An antibody Fv against a Microvirga restriction endonuclease

A lone histidine, at the end of a helix and next to a glutamate, marks this site on a restriction endonuclease from Microvirga guangxiensis. The binder is an antibody Fv. Every structure and binding effect described here is computed, and none is measured.

The target, possibly one domain of the enzyme: MIVHSPTQRDRGAIVQVKHRSSGKLGRVSEREVIDVLRARERYPIKNPFMVLVTTGSVEPSGHAIARVHEITVVDYSTLGRVGDVIRSELYEGMNA

The starting Fv: VH: EVKLLESGPGLVQPSQTLSLTCTVSGFSLDDYGVSWVRQPPGKGLEWIAAIYVNGDTAYNSALKSRLSINRDTSKSQVFLKMNSLQTEDTAIYFCTRTRPYYGLDYWGPGTMVTVSS VL: DIQMTQSPPSLSASLGDKVTITCQASQDTYGFVAWYQQKPGKAPRQLIRYASRLALGTPSRFSGSGSGRDFSFSISNVASEDIASYYCLQNLLLLTFGAGTKLEIK

Co-folded model of the target and the binder:
């Protein structure tokens, strides 16, 4: 899913959702984090930021990859803030 | 035109601290990260440190305890410090533009650092 | 850390030959392998990213392939300007270069 900035035409978020019916016990693997990187290749936004949203938990190896590749992770414990995370990234230049 | 240019002391003594500067132009440090890669004479390439767009840093695990990377985005500069220099740290030091999943796409010409008594 | 075992360390080819260089990663890289050319006295140049995608300006006689842990880089129709050292790089988790391969032309 792509969310475009309302104020910057070439800025947008690539948001990948990984639903886990098990909630916090559902795991998101490193392979599934790699899928987010592949989505970046398909959607050539000049100035993107990457968000992985899950109802579950990302495995430690997935977090290591997400950190190195600048993917913001929103998991079961932070789902209530997903709107704020995306909004903050899209409007970052306005508040600076 | 994308350019990177390394600057540093050339000759340093063992046990001293190396300070290198990478000055960039043609792109913003708000949009791209920078890595340092070194090459001892006649040997291969070794990645040593990176600073990413969000300000996060990463280090070669074998060298991490001696390294510090920082930047001044407003001056388009990236700084590398390496403590406790030894003769084995003699190398050409390159700075290079980093985008994590694209690799290292633009390189400076490198600067030679010789560590000798 | 991901290690990259590159072979051979050197090779000698005639003009027009096809040469192949390999890299083996210590763990699955998910295709995040790039290949670099370094001519004597120069900075490296990226030729290939994502195992097989040519970087901008890379001649089509260069190619890359592989998946998982095993990757290959080939030069078809070797030319005199191909005298260089070649390096693989994994860029999945941090960055690790292979030891390099020096190509000489007879």
């Amino acid at each position: 899913m792509i969310v475009h900035s309302p104020t910057q035409r070439d800025r947008g978020a690539i948001v990948q959702v990984k639903h886990r019916s098990s909630g916090k016990l559902g795991r998101v693997s490193e392979r599934e984090v790699i899928d987010v990187l592949r989505a970046r290749e398909r959607y050539p936004i000049k100035n993107p930021f990457m968000v992985l949203v899950t109802t579950g938990s990302v495995e430690p190896s997935g977090h290591a990859i997400a950190r190195v590749h600048e993917i913001t992770v929103v998991d079961y414990s932070t789902l209530g803030r997903v709107g704020d995370v995306i909004r903050s990234e899209l409007y970052e230049g306005m508040n600076a | 035109e994308v350019k990177l240019l390394e600057s540093g002391p050339g000759l340093v003594q063992p046990s001293q601290t190396l300070s290198l500067t990478c000055t960039v132009s043609g792109f913003s440090l708000d949009d791209y990260g920078v890595s340092w890669v070194r090459q001892p004479p006649g040997k291969g390439l070794e990645w040593i440190a990176a600073i990413y767009v969000n300000g996060d840093t990463a280090y070669n695990s074998a060298l991490k305890s001696r390294l510090s990377i920082n930047r001044d985005t407003s001056k388009s500069q990236v700084f590398l410090k390496m403590n406790s220099l030894q003769t084995e740290d003699t190398a050409i030091y390159f700075c290079t533009r980093t985008r994590p999943y694209y690799g290292l796409d633009y390189w400076g010409p490198g600067t030679m650092v010789t560590v000798s008594s | 850390d991901i290690q990259m075992t590159q072979s051979p360390p050197s090779l000698s080819a005639s003009l027009g030959d096809k040469v192949t260089i390999t890299c083996q990663a210590s763990q699955d890289t998910y295709g995040f392998v790039a290949w670099y050319q370094q001519k004597p006295g120069k900075a490296p140049r990226q030729l290939i990213r994502y195992a097989s995608r040519l970087a901008l300006g890379t001649p089509s006689r260069f190619s890359g392939s592989g998946s998982g842990r095993d990757f290959s880089f080939s030069i078809s129709n070797v030319a005199s300007e191909d005298i260089a050292s070649y390096y693989c790089l994994q860029n999945l988790l941090l960055l690790t270069f292979g030891a390099g391969t020096k190509l000489e032309i007879k």

Numbering runs sequentially along each chain, without an antibody scheme. Binder residues are marked heavy or light, and all others, such as that histidine, H69, belong to the target. Each mutant is made from and compared with the incumbent, the best design so far.

1. Problem: Light L92, in CDR-L3, rests against I65 and hydrogen-bonds through its backbone to H69. What does light L92D do? Solution: Predicted binding is reduced, and the starting design stays. The mutant cannot be placed reliably on the target. Aspartate is shorter than leucine and costly to strip of water, so it is probably a poor partner for an isoleucine.

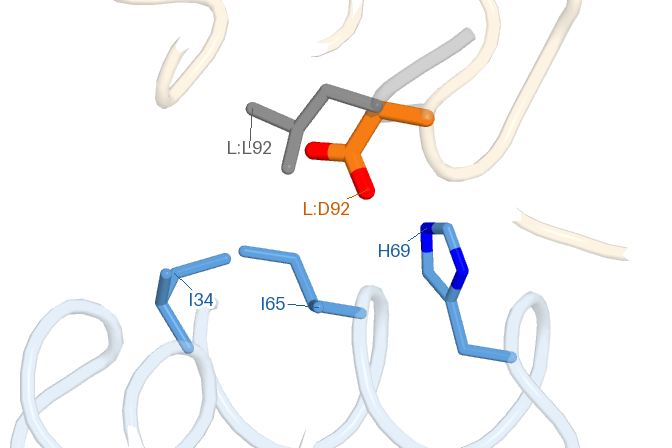
Light L92D overlaid on the incumbent's pose near I34, I65 and H69, with the old side chain gray, the new one orange and target residues blue. Each close-up shows one of several predicted models, with close polar atoms joined by dashes; only those that persist from model to model count as bonds in the text.

2. Problem: Heavy D30, in CDR-H1, has no lasting contact. Heavy V53, in CDR-H2, leans on E70 and makes a backbone hydrogen bond to it, while light R53, in CDR-L2, forms a salt bridge with E41. How does heavy D30T/heavy V53S/light R53K fare? Solution: It comes out ahead in the prediction and becomes the incumbent. Heavy S53 keeps the backbone bond and adds a side-chain bond to E70. Heavy T30 and light K53 have no stable partners, and light Y50 leaves E41, but heavy D31 now reaches N47 and heavy Y52 meets V68. A hydroxyl plausibly suits a carboxylate better than valine does, though the credit cannot be divided among the changes.

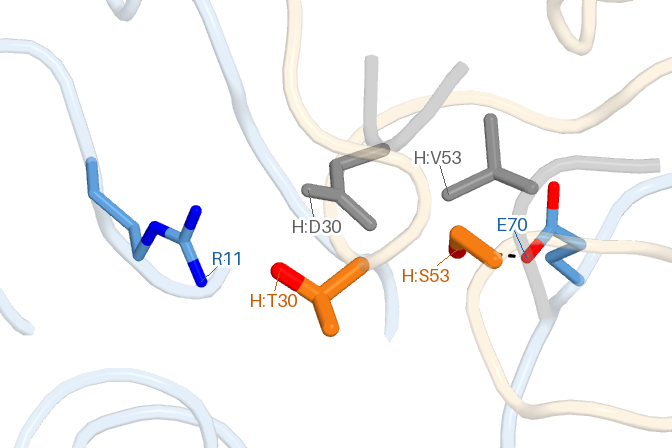
Heavy V53S and heavy D30T, shown with target R11 and E70.

3. Problem: Heavy S53 holds E70 through both backbone and side chain. What follows from heavy S53D? Solution: The mutant is far inferior by the score and is dropped. No dependable pose emerges. The likely cause is that a hydrogen-bond donor gives way to a negative charge, which repels the glutamate.

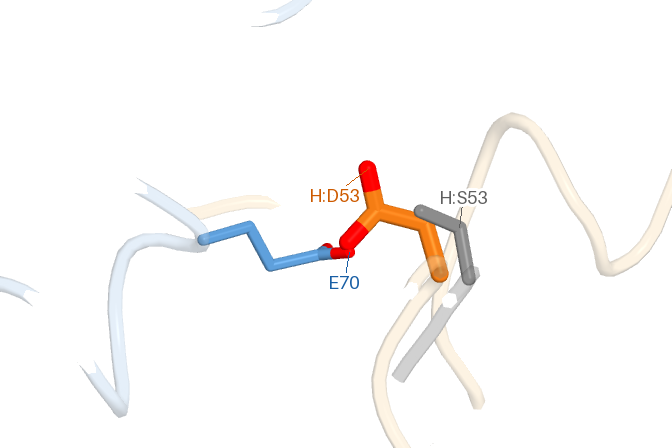
Heavy S53D superimposed on the incumbent's pose beside target E70.

4. Problem: Heavy Y101, in CDR-H3, lies against R40 and E41 and hydrogen-bonds to the latter. Light N91, in CDR-L3, bonds to H69 through its backbone. What is the effect of heavy Y101L/light N91D? Solution: The pair falls behind in the prediction and is set aside. Its placement is uncertain. Leucine lacks the tyrosine's hydroxyl and flat ring, and aspartate may bury a charge near H69, so either could be responsible.

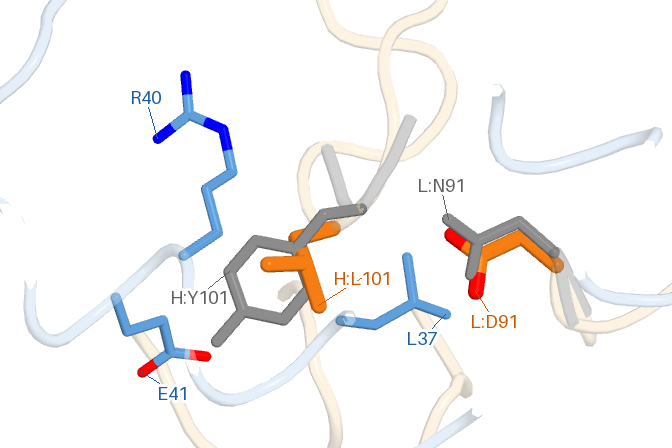
Heavy Y101L and light N91D, shown with target L37, R40 and E41.

5. Problem: Light D28, in CDR-L1, only grazes R31, and light L94, in CDR-L3, only grazes V68. How does light D28Q/light L94F compare? Solution: Predicted binding is greatly reduced, and the incumbent stands. The model finds no convincing pose. Such faint contacts do not explain so large a loss, although removing an acid near an arginine or crowding the loop with a ring might contribute.

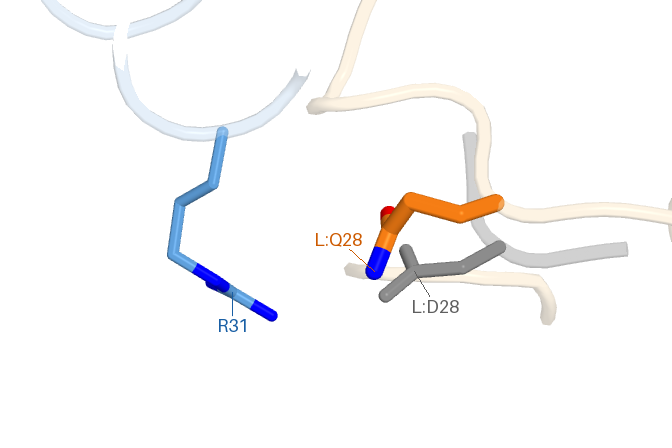
Light D28Q overlaid on the incumbent's pose near target R31.

6. Problem: Heavy D31, in CDR-H1, presses against N47 and hydrogen-bonds to it. What happens with heavy D31S? Solution: Predicted binding is improved, and the change is carried forward. Serine hardly reaches N47, but heavy Y101 gains contact with L37 and light K53 forms a salt bridge with E41. Perhaps the smaller, neutral residue lets the Fv settle better elsewhere. A hydrogen bond is not always worth keeping, since polar groups must give up water to form it.

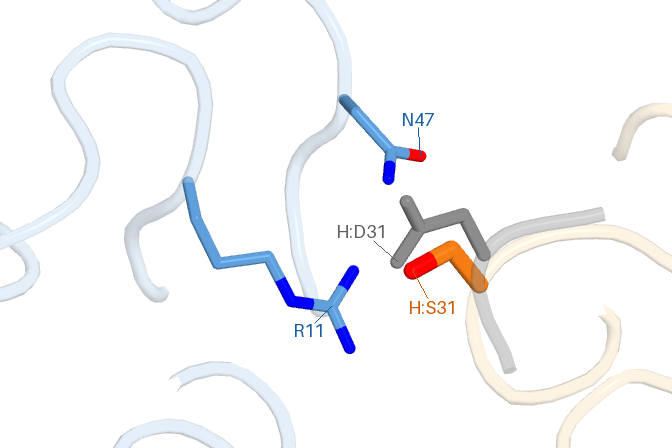
Heavy D31S, shown with target R11 and N47.

7. Problem: Heavy A58, in CDR-H2, brushes R67, and heavy Y102, in CDR-H3, rests on R40. Light Y30, in CDR-L1, lies against E30 and I34, hydrogen-bonds to E30 and makes a backbone bond to R38. Where does heavy A58E/heavy Y102R/light Y30A land? Solution: It lands far behind in the prediction and is discarded. No pose is trustworthy. Alanine removes a well-connected ring, arginine brings like charge toward R40, and glutamate adds an acid close to heavy D56. Any of these could contribute.

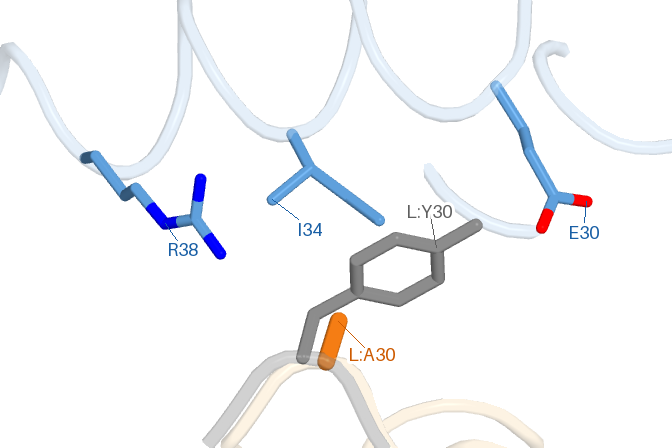
Light Y30A superimposed on the incumbent's pose with target E30, I34 and R38.

8. Problem: Heavy A58 sits just within reach of R67. What does heavy A58D do alone? Solution: Predicted binding is sharply reduced, so the incumbent remains. The mutant has no well-defined pose. An acid looks a natural partner for arginine, but heavy D56 already pairs with R67, and a second carboxylate so close may repel the first or disturb the loop.

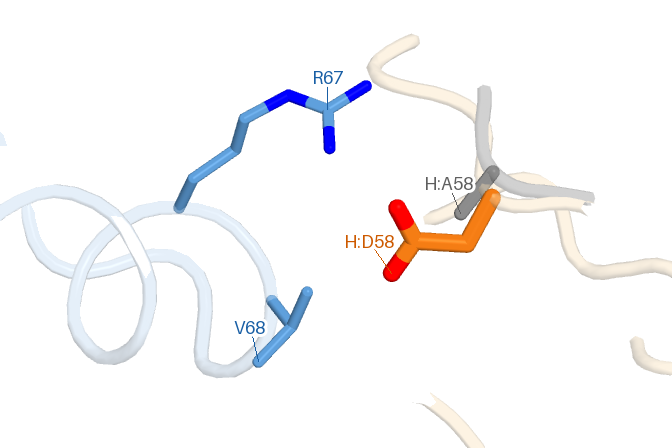
Heavy A58D overlaid on the incumbent's pose near target R67 and V68.

9. Problem: Heavy A58 skims R67, and the backbone of light N91 bonds to H69. What comes of heavy A58D/light N91F? Solution: This mutant is inferior by the score and is not kept. Heavy D58 lies against R67 in a salt bridge, and light F91 keeps the backbone bond while resting its ring on H69. However, heavy D56 loses its salt bridge to R67, heavy T57 its backbone bond to R67, and light Y30 its bond to E30. The two aspartates seem to compete for one arginine, so the new bridge merely replaces the old.

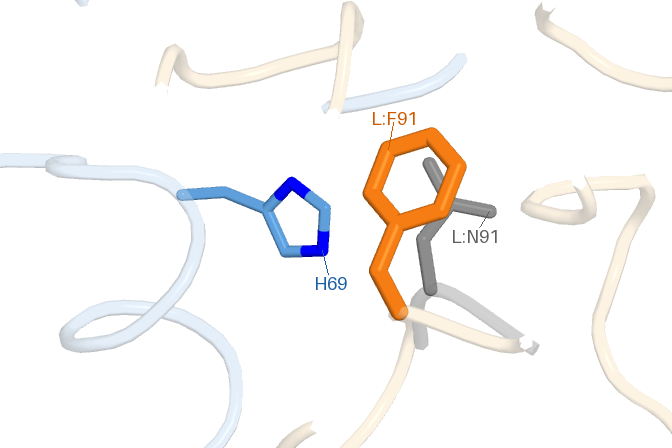
Light N91F beside target H69.

10. Problem: Heavy A58 has only its faint contact with R67. Heavy R99, in CDR-H3, sits near the like charge of R40 and bonds to the backbone of K46, while light L92 touches I34 and makes its backbone bond to H69. How does heavy A58D/heavy R99Q/light L92F perform? Solution: It comes out behind in the prediction, leaving the incumbent in place. The Fv adopts a different pose: heavy D58 pairs with R31, heavy Q99 meets E30, and light F92 lies on I34, L37 and R38, with a backbone bond to R38. Since the whole arrangement shifts, the result says little about relieving the repulsion at R40.

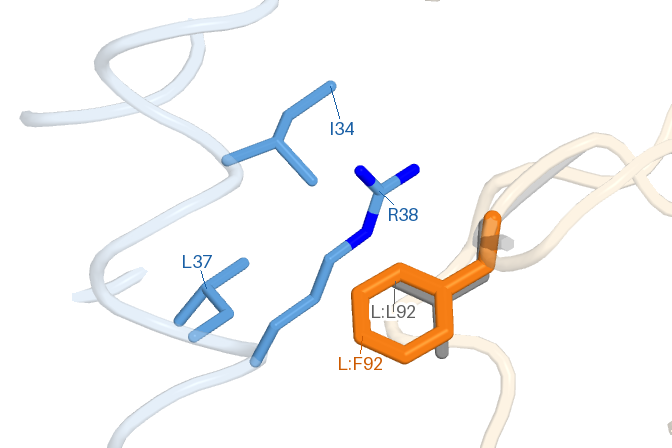
Light L92F with target I34, L37 and R38, the earlier binder overlaid on the mutant's pose.

11. Problem: Heavy G33, in CDR-H1, grazes E70, heavy Y52, in CDR-H2, covers V68 and E70, and light L93, in CDR-L3, rests on A64. What is the result of heavy G33L/heavy Y52F/light L93E? Solution: Predicted binding is much reduced, and none of the changes is retained. Heavy L33 presses on E70, heavy F52 keeps the tyrosine's contacts, and light E93 touches I65 but approaches the like charge of E30. Despite some gains elsewhere, light Y30 loses its packing on E30 and light F32 leaves H69. Acid repulsion is a plausible cause, as is a bulky leucine against E70.

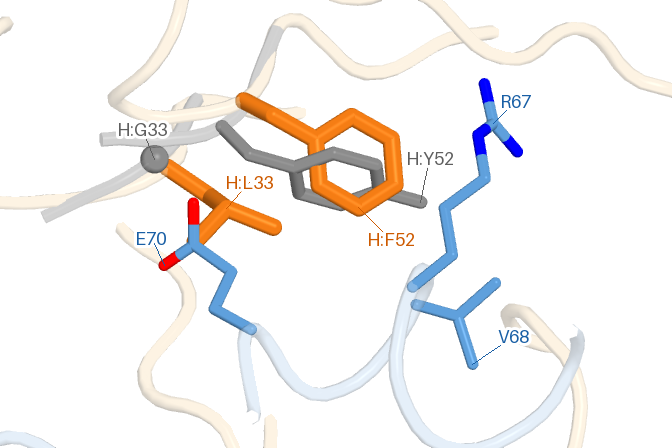
Heavy Y52F and heavy G33L, shown with target R67, V68 and E70.

12. Problem: In CDR-H2, heavy D56 forms a salt bridge with R67, which heavy A58 hardly touches. Light G31, in CDR-L1, has no regular partner. How does heavy D56N/heavy A58D/light G31E do? Solution: It is superior by the score and takes over as incumbent. Heavy D58 assumes the bridge to R67, heavy N56 only brushes that arginine, and light E31 pairs with R38. Light Y50 now bonds to E41, while heavy Y101 stops doing so. Neutralizing heavy 56 may be what makes an acid acceptable at heavy 58, though the bridge to R38 could also account for the gain.

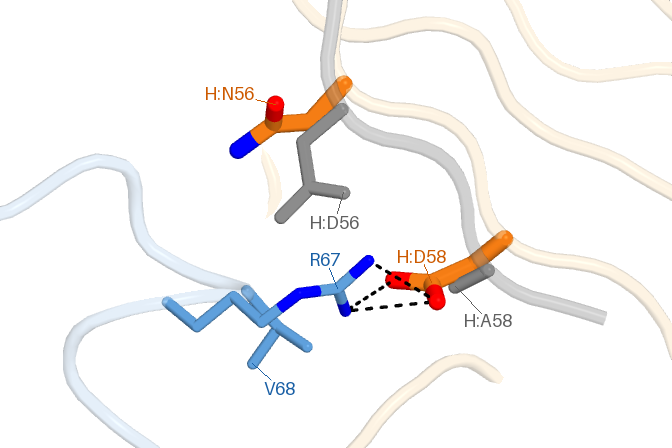
Heavy A58D and heavy D56N, shown with target R67 and V68.

13. Problem: Heavy N54, in CDR-H2, makes a backbone bond to E70, heavy Y102 hydrogen-bonds to R40 and E41, and light L94 skims V68. What does heavy N54A/heavy Y102G/light L94F bring? Solution: Predicted binding is reduced, and the incumbent holds. Heavy A54 preserves the backbone bond and light F94 settles on V68, but heavy G102 has no lasting contact. Losing the tyrosine's bonds, and perhaps loosening CDR-H3, is the likeliest cost. Light L94F, also present in mutant 5, cannot be cleared.

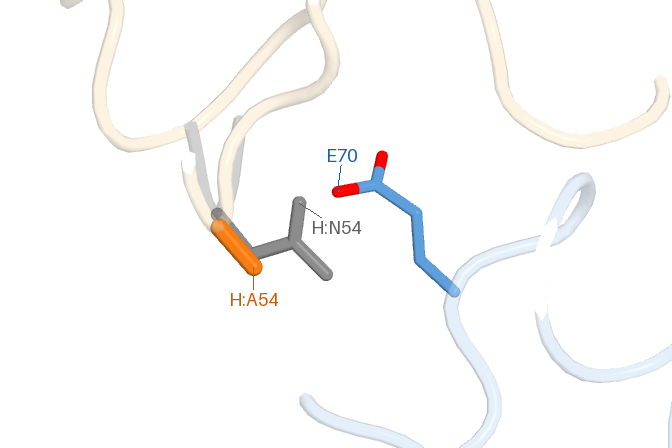
Heavy N54A beside target E70.

14. Problem: In CDR-H1, heavy Y32 just reaches K46, and heavy G33 now has no consistent contact. What is the outcome of heavy Y32F/heavy G33A? Solution: The mutant comes out ahead in the prediction and becomes the incumbent. Heavy F32 only brushes N47, and heavy A33 only brushes E70. Nearby, heavy Y52 regains V68, heavy P100 trades V68 for M50, heavy Y101 trades R40 for R38, and heavy N54 loses its bond to E70. The direct contacts explain little, so the benefit may lie in subtly reshaped loops.

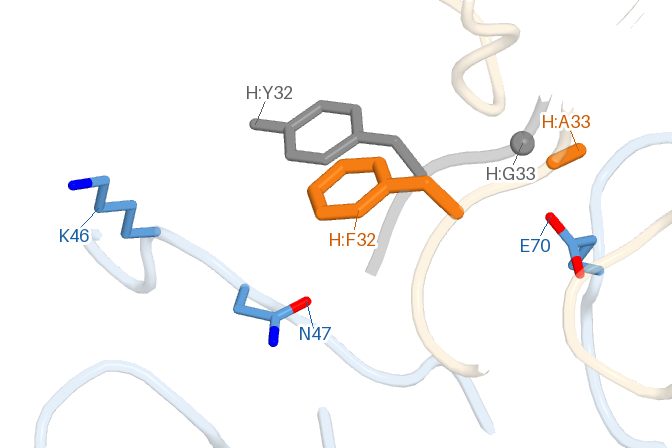
Heavy Y32F and heavy G33A, shown with target K46, N47 and E70.

15. Problem: Heavy S53 bonds to E70 through backbone and side chain, while light L92 nestles against I34 and I65 and keeps its backbone bond to H69. How does heavy S53Y/light L92G compare? Solution: It is inferior by the score and is passed over. Heavy Y53 lies on F49 and E70 and hydrogen-bonds to E89, but retains only the backbone bond to E70. Light G92 keeps its bond to H69 and loses both isoleucines. Heavy P100 also leaves M50, and light F32 leaves H69. The tyrosine's new contacts, and a few gained elsewhere, apparently do not repay these losses.

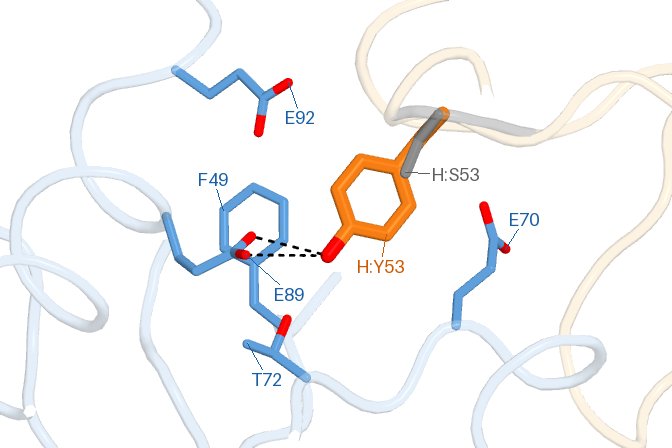
Heavy S53Y, shown with target F49, E70, T72, E89 and E92.

The best design overall is mutant 14, carrying heavy D30T/D31S/Y32F/G33A/V53S/D56N/A58D and light G31E/R53K. Its predicted binding is greatly improved over the start, although confidence in the modelled interface is only moderate.

Its sequence: VH: EVKLLESGPGLVQPSQTLSLTCTVSGFSLTSFAVSWVRQPPGKGLEWIAAIYSNGNTDYNSALKSRLSINRDTSKSQVFLKMNSLQTEDTAIYFCTRTRPYYGLDYWGPGTMVTVSS VL: DIQMTQSPPSLSASLGDKVTITCQASQDTYEFVAWYQQKPGKAPRQLIRYASKLALGTPSRFSGSGSGRDFSFSISNVASEDIASYYCLQNLLLLTFGAGTKLEIK

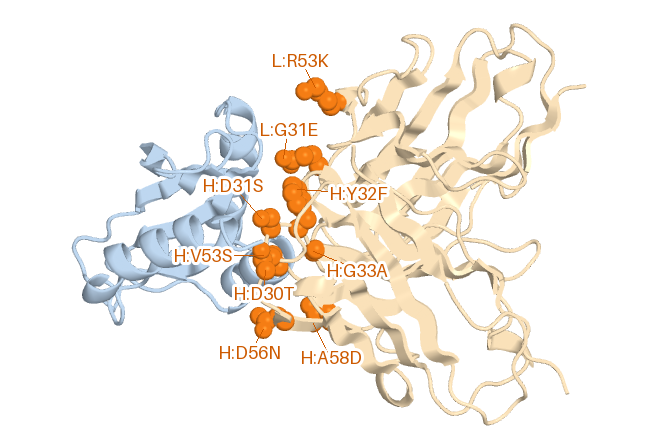
The whole final complex, with the target pale blue, the binder pale orange and side chains that differ from the start as orange spheres.

What does this target want from a binder? The predictions favor surrounding H69 with backbone hydrogen bonds from light N91, light L92 and heavy Y101, and with packing from heavy P100 and light F32. The hydrophobic surface formed by I34, L37, A64 and I65 is served by leucines at light 92 and 93 and rings at light 30, light 32 and heavy 101. E70 suits a small neutral donor at heavy 53, with heavy Y52 alongside, while tyrosines at light 30 and 50 bond to E30 and E41. The favored design gives R67 one acid, heavy D58, plus a backbone bond from heavy T57, and gives R38 another acid, light E31. At heavy 31, serine is preferred to aspartate.

The predictions most clearly disfavor aspartate at heavy 53, at light 92, and at heavy 58 while heavy 56 is still acidic. On weaker evidence from combined changes, they also argue against acids at light 91 and 93, leucine at heavy 33, phenylalanine at light 94, and giving up the tyrosines at light 30, heavy 101 and heavy 102.